The target is a bacterial transcriptional regulator of the MarR family.

Target sequence: MNKEDNLDLISAARFMDAVINMRNAIKQHFLQKIRHSELQDLTYEMFQVLAVLWKNKQMNQQDIANAIQKNKASMTPLIDNLCKRGLVSRMEDVNDRRNKIILLTEKGMQYQQIFRPMEDNFYKLLLSAISSKDLGFQANLLNRLANKAVTD

Starting binder sequence: SIIQSMNEEQLKAVVRALFAKIRSLVRQQKEANARGEGSPSNPATQERERLANEAIRLLILYYERLQEVRREKARREGQ

Backbone model:
Amino acid sequence: MNKEDNLDLISAARFMDAVINMRNAIKQHFLQKIRHSELQDLTYEMFQVLAVLWKNKQMNQQDIANAIQKNKASMTPLIDNLCKRGLVSRMEDVNDRRNKIILLTEKGMQYQQIFRPMEDNFYKLLLSAISSKDLGFQANLLNRLANKAVTD
Amino acid sequence: SIIQSMNEEQLKAVVRALFAKIRSLVRQQKEANARGEGSPSNPATQERERLANEAIRLLILYYERLQEVRREKARREGQ
């Protein structure tokens, strides 16, 4: 392996480490904000479920599991806990009774209103360091690389 | 009330329509986001959210009534 090939691999390793560090930083940022808010009763896993439902309002349990990268077996107790807190409701799809639909409740939507300022502040933080155009370019790059990794 | 007088098939139809309404509002919001028109301050975004919240409230109400009607039917047929 020549010197130029070693530099290419070092650059790839540095890129991968940076992506992992950014993902972990985002997680720790929102955990810290949640812990010091009216949302403090949420575990990170409960927050992940709510975050996808805030965008979609209703999803079947498998689609939620796929979106937050959890296996199906770990989803049932997580959804049960959210139901007990009144944040989501479990319903049968009238077209297919075996398909359970998880629906965001009014209380779950109220939680979104509490979270929204935290999210907006994080977006402002990103925009203080990088332009909107460059953020969009980086998002497209990361999505393209993620698709290559999944399909290859 | 109107809900109390509905039979199982009427309740299923309403529940199905409410699920579809919510799906449609979510799809409209995603399309607006893709066009750069999905800001939370946009009146159209606020109206879609208001309509979705109302549809969710109604969905829960009608679904609970549907389950009551199903339970009553099961009791009668089990006797």

Every structure and every binding outcome described here is computed by a model, not measured, and should not be taken as an experimental result.

### Trial 1: Leu59→Phe

What happens when Leu59, a helix 2 residue resting on the target's Met91 and Leu103, becomes the larger, aromatic Phe?

The substitution is predicted to impair binding by a large margin, so the parent sequence stays as it is. Phe59 still reaches Met91 and Leu103, but binder residues around it lose contacts: Phe19 with Met91, Ile22 with Lys57, and Ile56 with Leu103. The bulkier ring probably crowds its neighbors.

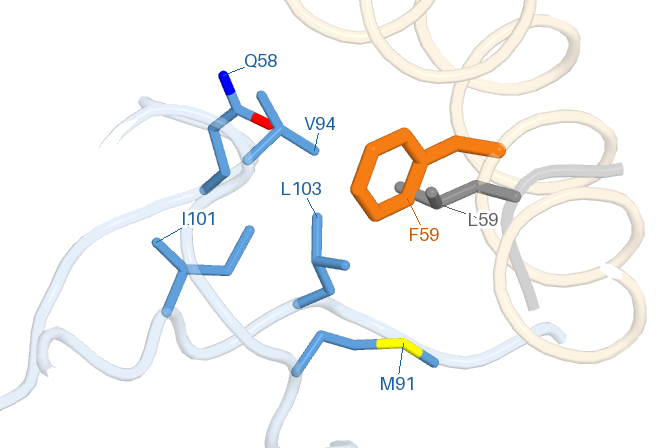
Leu59→Phe with the target's Gln58, Met91, Val94, Ile101 and Leu103; the old side chain is gray, the new one orange and the target blue. Throughout, dashed lines are the polar contacts of just the one model drawn; the text counts only contacts that most of the models share.

### Trial 2: Phe19→His

Phe19 in helix 1 touches the target's Met91 and Ile101, while its backbone hydrogen-bonds to Gln58. How does His compare there?

It outperforms the parent sequence in silico and becomes the new parent. His19 keeps the backbone bond and the Ile101 contact, loses Met91, and adds a side-chain hydrogen bond to Gln58. That extra polar pairing is a likely reason for the gain.

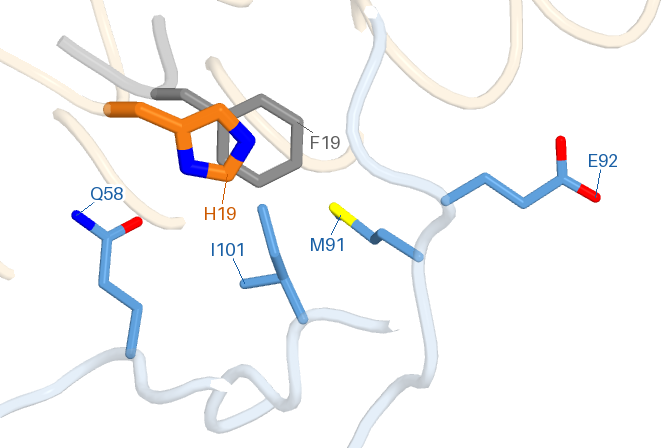
Phe19→His with the target's Gln58, Met91, Glu92 and Ile101.

### Trial 3: Ile22→Gln/Glu49→Leu/Ala52→Val/Arg70→Met

Ile22 lies against the target's Lys57 and Gln58, and Ala52 only grazes Lys57. Glu49 forms salt bridges with Lys57 and Arg116; Arg70 forms one with Glu92, though it also sits near the like-charged Arg97. What if all four change?

The set is strongly disfavored by the calculation, and the parent sequence is kept. The model finds no reliable placement for this variant, so its new contacts cannot be read. Losing the charged partners at 49 and 70 may contribute, but the four effects cannot be separated.

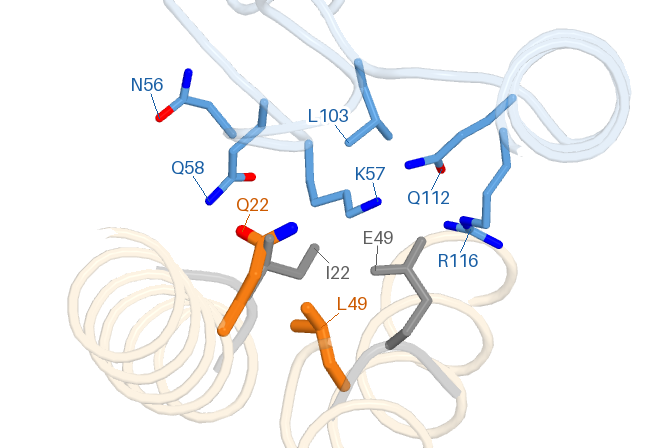
Ile22→Gln and Glu49→Leu, laid onto the earlier design's pose, with the target's Asn56, Lys57, Gln58, Leu103, Gln112 and Arg116.

### Trial 4: Ile56→Val/Leu59→Val

Do two helix 2 residues work as well when trimmed to Val? Ile56 touches the target's Lys57, Leu103 and Met109; Leu59 touches Met91 and Leu103.

Predicted affinity increases, and both substitutions are carried forward. Val56 keeps Leu103 and Met109, and Val59 keeps Met91. Nearby, Asn53 gains a hydrogen bond to Lys57, while Ile60 loses Met91 and Leu103. Smaller side chains may relieve crowding, though the contact changes alone do not clearly explain the gain.

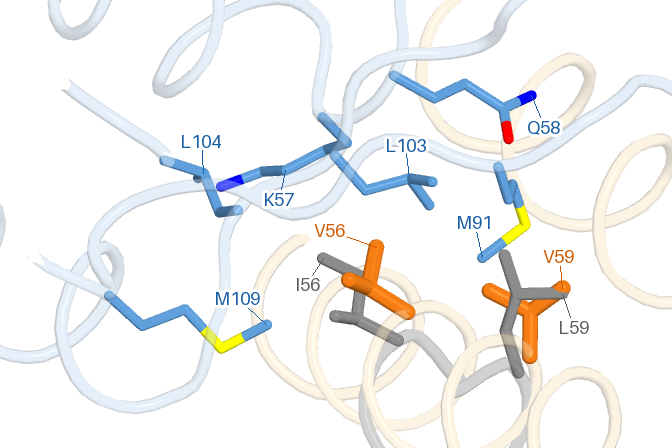
Ile56→Val and Leu59→Val with the target's Lys57, Gln58, Met91, Leu103, Leu104 and Met109.

### Trial 5: Ile22→Thr/Glu49→Lys

What does a reversed charge do at position 49, where Glu bridges the target's Lys57 and Arg116, when Ile22, set against Lys57 and Gln58, also becomes Thr?

The pair is expected to be a much weaker binder, and the parent sequence remains. Thr22 touches the same two residues, but Lys49 now sits near Arg116 with a matching charge, and Val26 loses Lys57. Repulsion at 49 is a plausible cause; the share due to Thr22 is unknown.

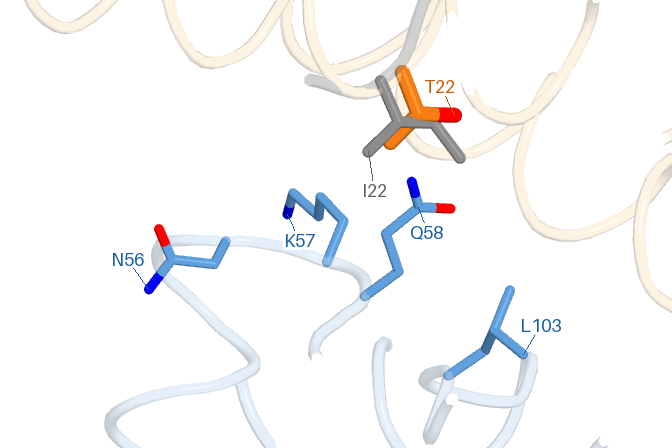
Ile22→Thr with the target's Asn56, Lys57, Gln58 and Leu103.

### Trial 6: Lys30→His/Asn53→Tyr

Lys30 in helix 1 hydrogen-bonds to the target's Asn56. Asn53 in helix 2 hydrogen-bonds to Lys57 and touches Met109. Does the interface notice when both are replaced?

Hardly: predicted affinity is about unchanged, and the parent sequence stays. His30 finds no lasting partner, whereas Tyr53 spreads over Lys57, Leu104 and Met109 and hydrogen-bonds to Gln112. The gains at 53 may offset the loss at 30.

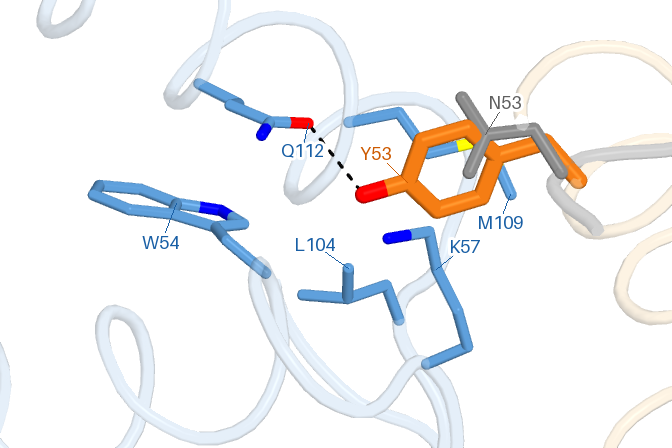
Asn53→Tyr with the target's Trp54, Lys57, Leu104, Met109 and Gln112.

### Trial 7: Ser5→Gln

Ser5 sits in the loop before helix 1 and makes no lasting contact with the target. Does a longer polar side chain matter here?

The calculation sees no real difference, so the parent sequence is retained. Gln5 makes no lasting contact either, which probably explains the flat result. Elsewhere, Arg70 is no longer close to the target's Arg97.

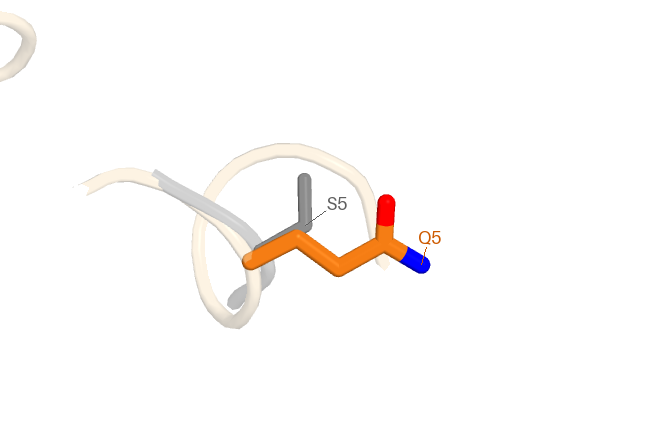
Ser5→Gln, with no target residue close enough to be drawn.

### Trial 8: His19→Tyr/Arg57→Trp/Tyr63→His/Leu66→Ile

His19 bonds to the target's Gln58 through both backbone and side chain and touches Ile101. Arg57 pairs with Glu106 and covers Met109; Tyr63 touches Met91 and hydrogen-bonds to the backbone of Glu92; Leu66 skims Val94. What follows from changing all four?

This set underperforms in silico, and the parent sequence holds. Tyr19 moves to Val94, bonding to its backbone, and Trp57 has no lasting contact. His63 touches Met91 and Glu92 without the hydrogen bond, and Ile66 still skims Val94. Arg70 gains a salt bridge to Glu92. An uncharged Trp cannot replace Arg57's salt bridge, which may be part of the cost.

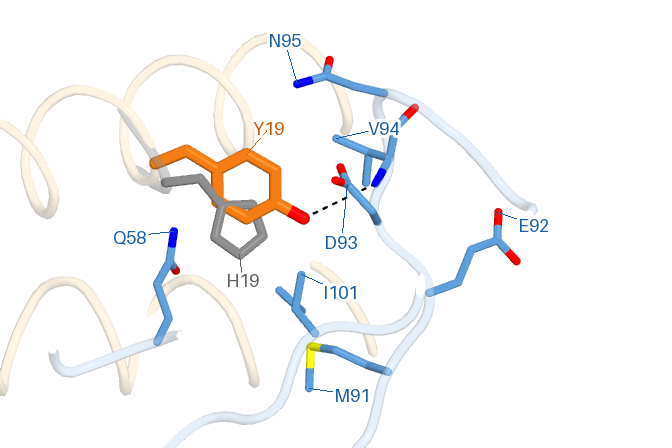
His19→Tyr with the target's Gln58, Met91, Glu92, Asp93, Val94, Asn95 and Ile101.

### Trial 9: Ile22→Glu/Val26→Ala/Val56→Asn/Val59→Thr

How much does the nonpolar character of four positions count? Ile22 touches the target's Lys57 and Gln58, Val26 touches Asn56 and Lys57, Val56 touches Leu103 and Met109, and Val59 touches Met91.

Together, the substitutions are predicted to impair binding severely, and the parent sequence is unchanged. Glu22 keeps only Gln58, and Ala26 keeps nothing. Asn56 retains Leu103 and hydrogen-bonds to the backbone of Leu104; Thr59 reaches Met91 and Leu103. His19 also loses its backbone bond to Gln58, and Lys30 its bond to Asn56. Swapping greasy side chains for polar or smaller ones probably weakens the fit.

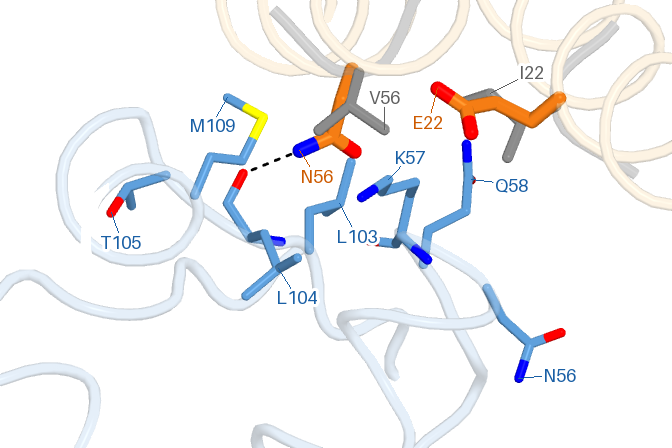
Val56→Asn and Ile22→Glu with the target's Asn56, Lys57, Gln58, Leu103, Leu104, Thr105 and Met109.

### Trial 10: Arg16→Thr/Val59→Met

Arg16 in helix 1 lies along the target's Val94 and Asn95, and Val59 touches Met91. Are Thr and Met good substitutes?

The pair is disfavored by the calculation, and the parent sequence stays. Thr16 hydrogen-bonds to Asn95 but gives up Val94. Met59 touches both Met91 and Leu103, and Ile60 also gains Leu103. These contacts do not explain the drop.

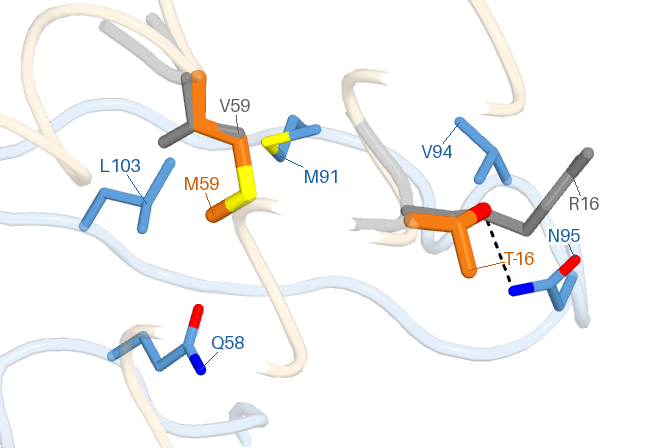
Val59→Met and Arg16→Thr with the target's Gln58, Met91, Val94, Asn95 and Leu103.

### Trial 11: Lys12→Gln/Arg23→Lys/Arg57→Gln/Leu66→Asn

Lys12 rests on the target's Val94, which Leu66 merely skims, and Arg23 has a faint contact with Gln58. Arg57 pairs with Glu106 and covers Met109. What becomes of these roles?

Predicted affinity decreases sharply, so nothing is carried forward. Gln12 has only a faint hold on Val94, Lys23 is much like Arg23, and Asn66 has no lasting contact. Gln57 keeps Met109 and hydrogen-bonds to the backbone of Leu104, but being neutral it cannot form the salt bridge to Glu106. That loss may matter, though the set does not isolate it.

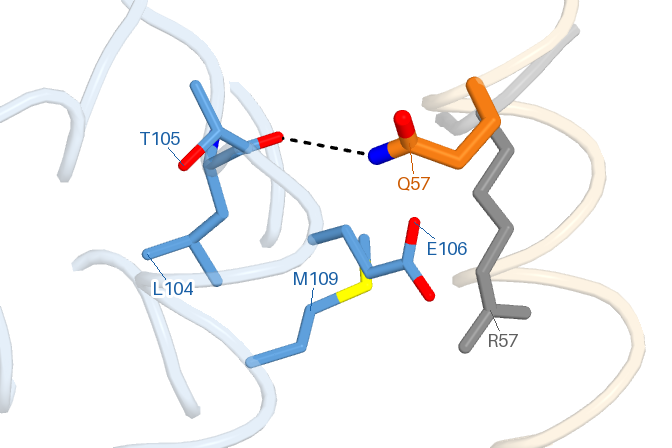
Arg57→Gln with the target's Leu104, Thr105, Glu106 and Met109.

### Trial 12: Ala32→Leu

Ala32, in helix 1, has no lasting contact with the target. Does a larger nonpolar side chain change anything?

The two versions come out about even, and the parent sequence is kept. Leu32 makes no lasting contact either, so the position probably has little direct part in binding.

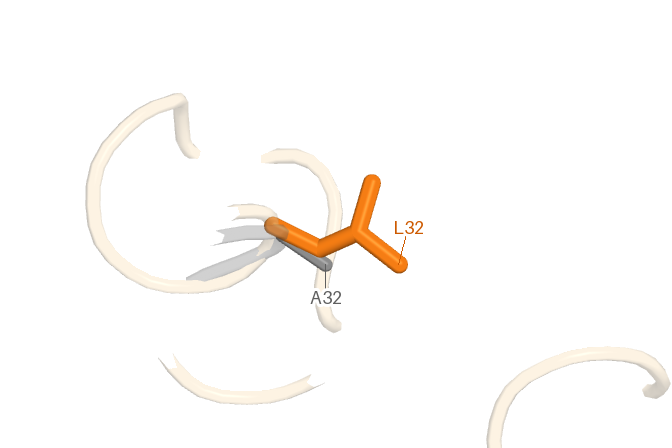
Ala32→Leu, with no target residue close enough to be drawn.

### Trial 13: Val56→Leu/Arg57→Tyr/Leu66→Tyr/Arg70→Ile

Val56 touches the target's Leu103 and Met109, Arg57 pairs with Glu106 and covers Met109, Leu66 skims Val94, and Arg70 sits near the like-charged Arg97. Is the combined replacement an advantage or a handicap?

It is expected to be a weaker binder, and the parent sequence remains. Leu56 touches Lys57 and Leu103 but loses Met109; Tyr57 and Ile70 have no lasting contact; Tyr66 gains a firmer hold on Val94. Losing the charge pairing at 57 may outweigh that gain.

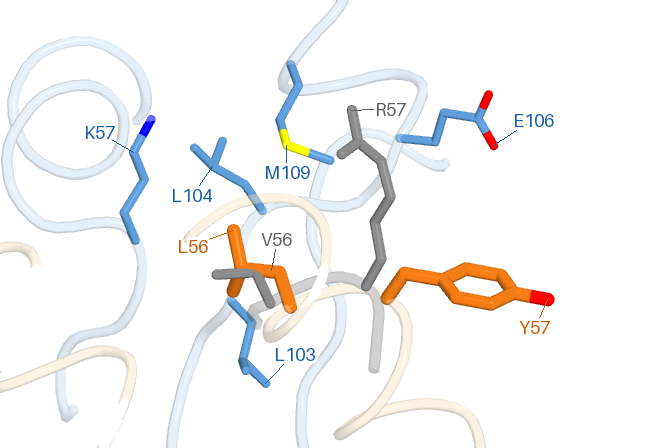
Val56→Leu and Arg57→Tyr with the target's Lys57, Leu103, Leu104, Glu106 and Met109.

### Trial 14: Val15→Ile/Arg23→Asn/Asn42→Asp/Ile60→Tyr

Val15 rests on the target's Val94, Arg23 faintly meets Gln58, and Asn42, in the loop between the helices, touches nothing lastingly. Ile60 only lightly meets Ser89, Met91, Leu104 and Thr105. What does this set do?

The set is favored by the calculation and becomes the new parent sequence. Tyr60 lies against Ser89, Met91, Leu103, Leu104 and Thr105, with hydrogen bonds to Ser89 and to the backbone of Leu103 and Leu104. Asn23 hydrogen-bonds to Gln58, Ile15 stays on Val94, and Asp42 remains free of contact. Tyr60, both aromatic and polar, shows the largest contact gain and is a likely contributor, but it is not tested alone.

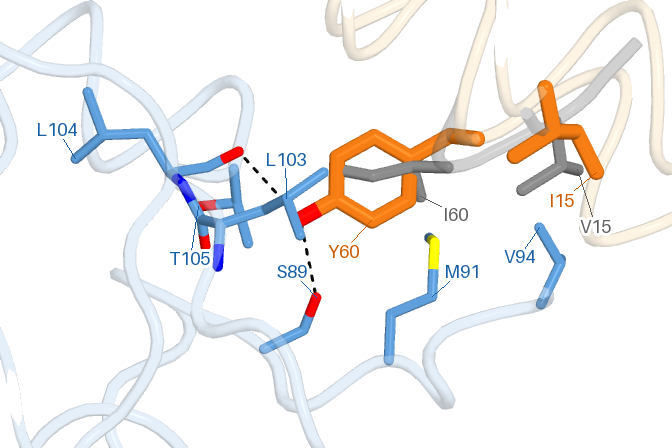
Ile60→Tyr and Val15→Ile with the target's Ser89, Met91, Val94, Leu103, Leu104 and Thr105.

### Trial 15: His19→Gln

His19 hydrogen-bonds to the target's Gln58 through backbone and side chain, and also touches Ile101. Can Gln stand in?

Predicted binding stays about level, and the parent sequence is retained. Gln19 keeps both hydrogen bonds but loses Ile101. The preserved polar pairing likely accounts for the similar result.

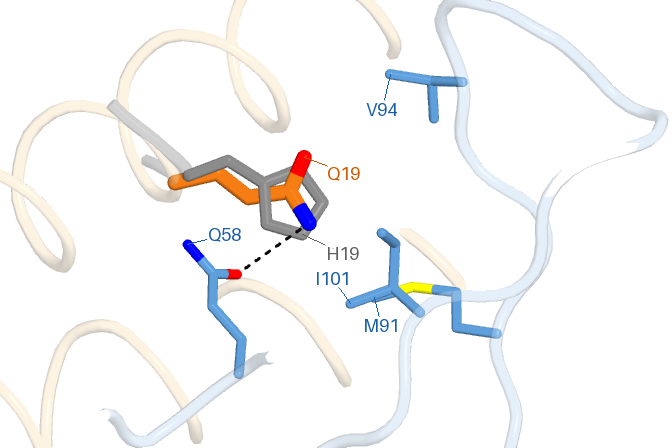
His19→Gln with the target's Gln58, Met91, Val94 and Ile101.

### Trial 16: Lys12→Tyr/Lys30→Ser

Lys12 rests on the target's Val94 close to the like-charged Arg97, and Lys30 hydrogen-bonds to Asn56. What if both lose their charge?

The model scarcely separates the two versions, so the parent sequence stays. Tyr12 still covers Val94, now without a like charge facing Arg97, while Ser30 has no lasting contact. Relief at 12 may balance the lost bond at 30.

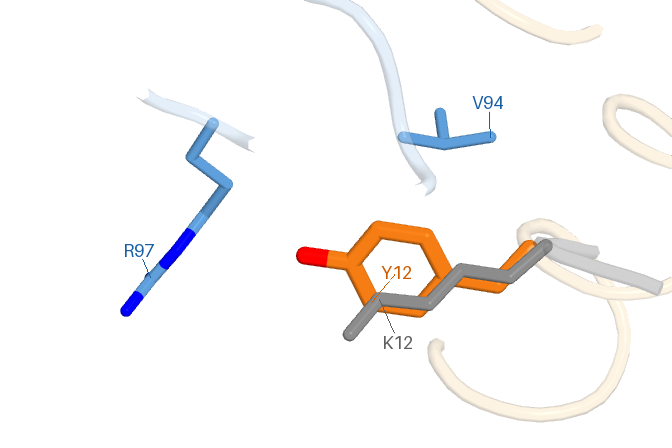
Lys12→Tyr with the target's Val94 and Arg97.

### Trial 17: Arg16→Phe/Lys30→Arg/Glu49→Asp/Arg70→Tyr

Arg16 touches the target's Val94 and Asn95; Lys30 hydrogen-bonds to Asn56. Glu49 bridges Lys57 and Arg116 and hydrogen-bonds to Gln112, while Arg70 pairs with Glu92 near Arg97. Do the replacements hold these places?

Only in part, and the set is predicted to impair binding; the parent sequence is kept. Phe16 touches Asn95 alone, and Arg30 keeps its bond. Asp49 holds Lys57 but loses Arg116 and Gln112, and Tyr70 just grazes Arg97. Asp is shorter than Glu, which may explain its lost partners.

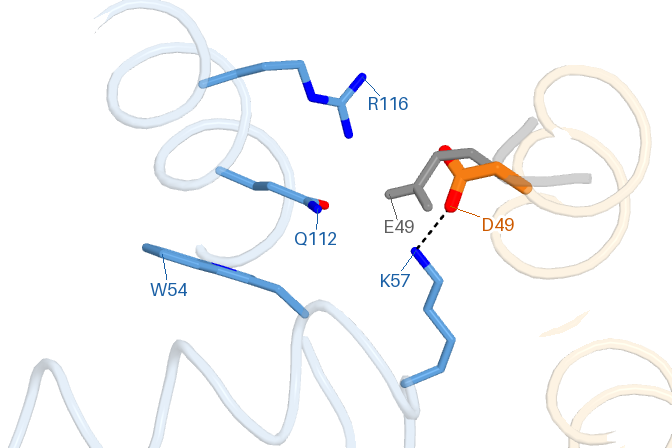
Glu49→Asp with the target's Trp54, Lys57, Gln112 and Arg116.

### Trial 18: Lys12→Arg/Val26→Ala/Tyr60→Phe/Leu66→Arg

Lys12 rests on the target's Val94 near Arg97, Val26 touches Asn56, and Leu66 skims Val94. Tyr60 covers Ser89, Met91, Leu103, Leu104 and Thr105 and hydrogen-bonds to Ser89 and the backbone of Leu103 and Leu104. How does this set fare?

It falls far below the parent sequence in predicted affinity and is not carried forward. The model gives no trustworthy placement, so new contacts cannot be described. Phe lacks Tyr's hydroxyl and cannot make its side-chain hydrogen bonds, a possible factor among four.

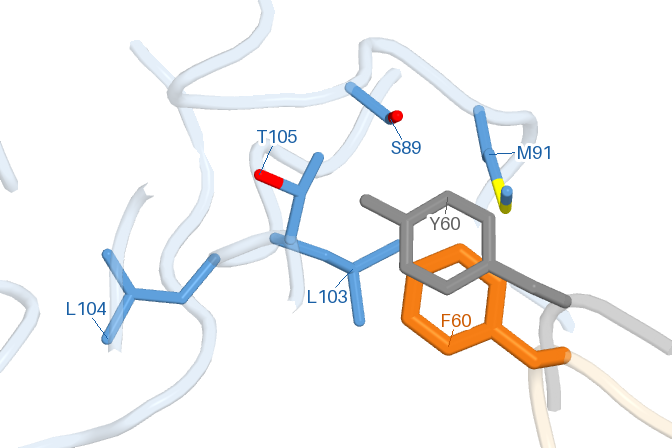
Tyr60→Phe with the target's Ser89, Met91, Leu103, Leu104 and Thr105.

### Trial 19: Ile22→Leu

Does it matter which nonpolar side chain of the same size sits at position 22, where Ile touches the target's Lys57 and Gln58?

It appears to: Leu underperforms in silico, and the parent sequence stands. Leu22 touches the same two residues, and Arg16 even gains a hydrogen bond to Asn95. The contacts do not explain the result; the different branching of the side chain may fit less well.

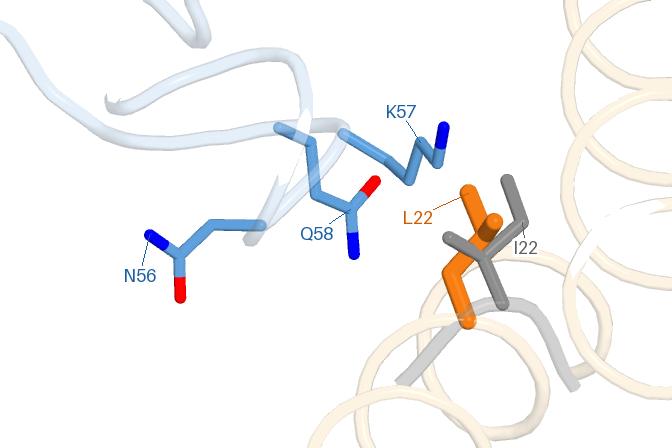
Ile22→Leu with the target's Asn56, Lys57 and Gln58.

### Which design leads at the end?

The overall best is the parent sequence set in trial 14. It differs from the start by Val15→Ile/Phe19→His/Arg23→Asn/Asn42→Asp/Ile56→Val/Leu59→Val/Ile60→Tyr, and is predicted to bind far more strongly.

Final binder sequence: SIIQSMNEEQLKAVIRALHAKINSLVRQQKEANARGEGSPSDPATQERERLANEAVRLVYLYYERLQEVRREKARREGQ

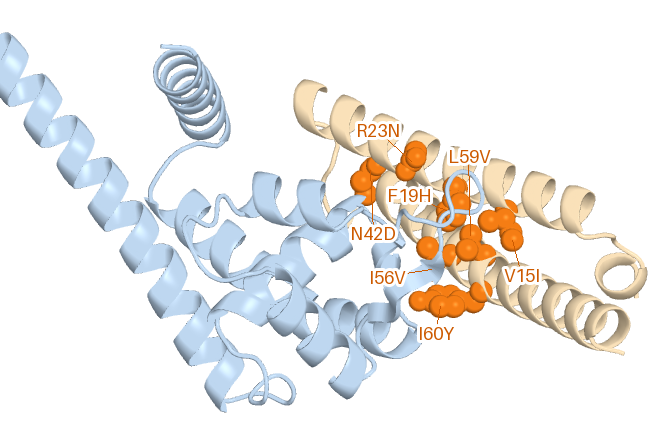
The whole final complex, with the target pale blue, the binder pale orange, and the side chains that differ from the start shown as orange spheres.

### What does this target want from a binder?

The predictions favor two helices that combine nonpolar contacts with well-placed polar and charged ones. In helix 1, position 22 favors Ile against Lys57 and Gln58: Leu alone is worse, and the sets with Gln, Thr or Glu fall far behind. Position 19 favors a side chain that hydrogen-bonds to Gln58; His beats Phe, and Gln matches His.

In helix 2, Val suits positions 56 and 59 beside Met91, Leu103 and Met109, although the two Val substitutions arrive together. Phe59 is the clear case to avoid. Tyr60 looks valuable for joining aromatic contact with hydrogen bonds, but its evidence comes only from sets.

Charge should complement the target. Glu49 faces Lys57 and Arg116, Arg57 faces Glu106, and Arg70 faces Glu92. Every set that replaces any of them does worse, though none isolates the effect. A positive charge at 49 looks especially risky. Positions 5 and 32, away from the target, tolerate the changes tried and offer little direct leverage.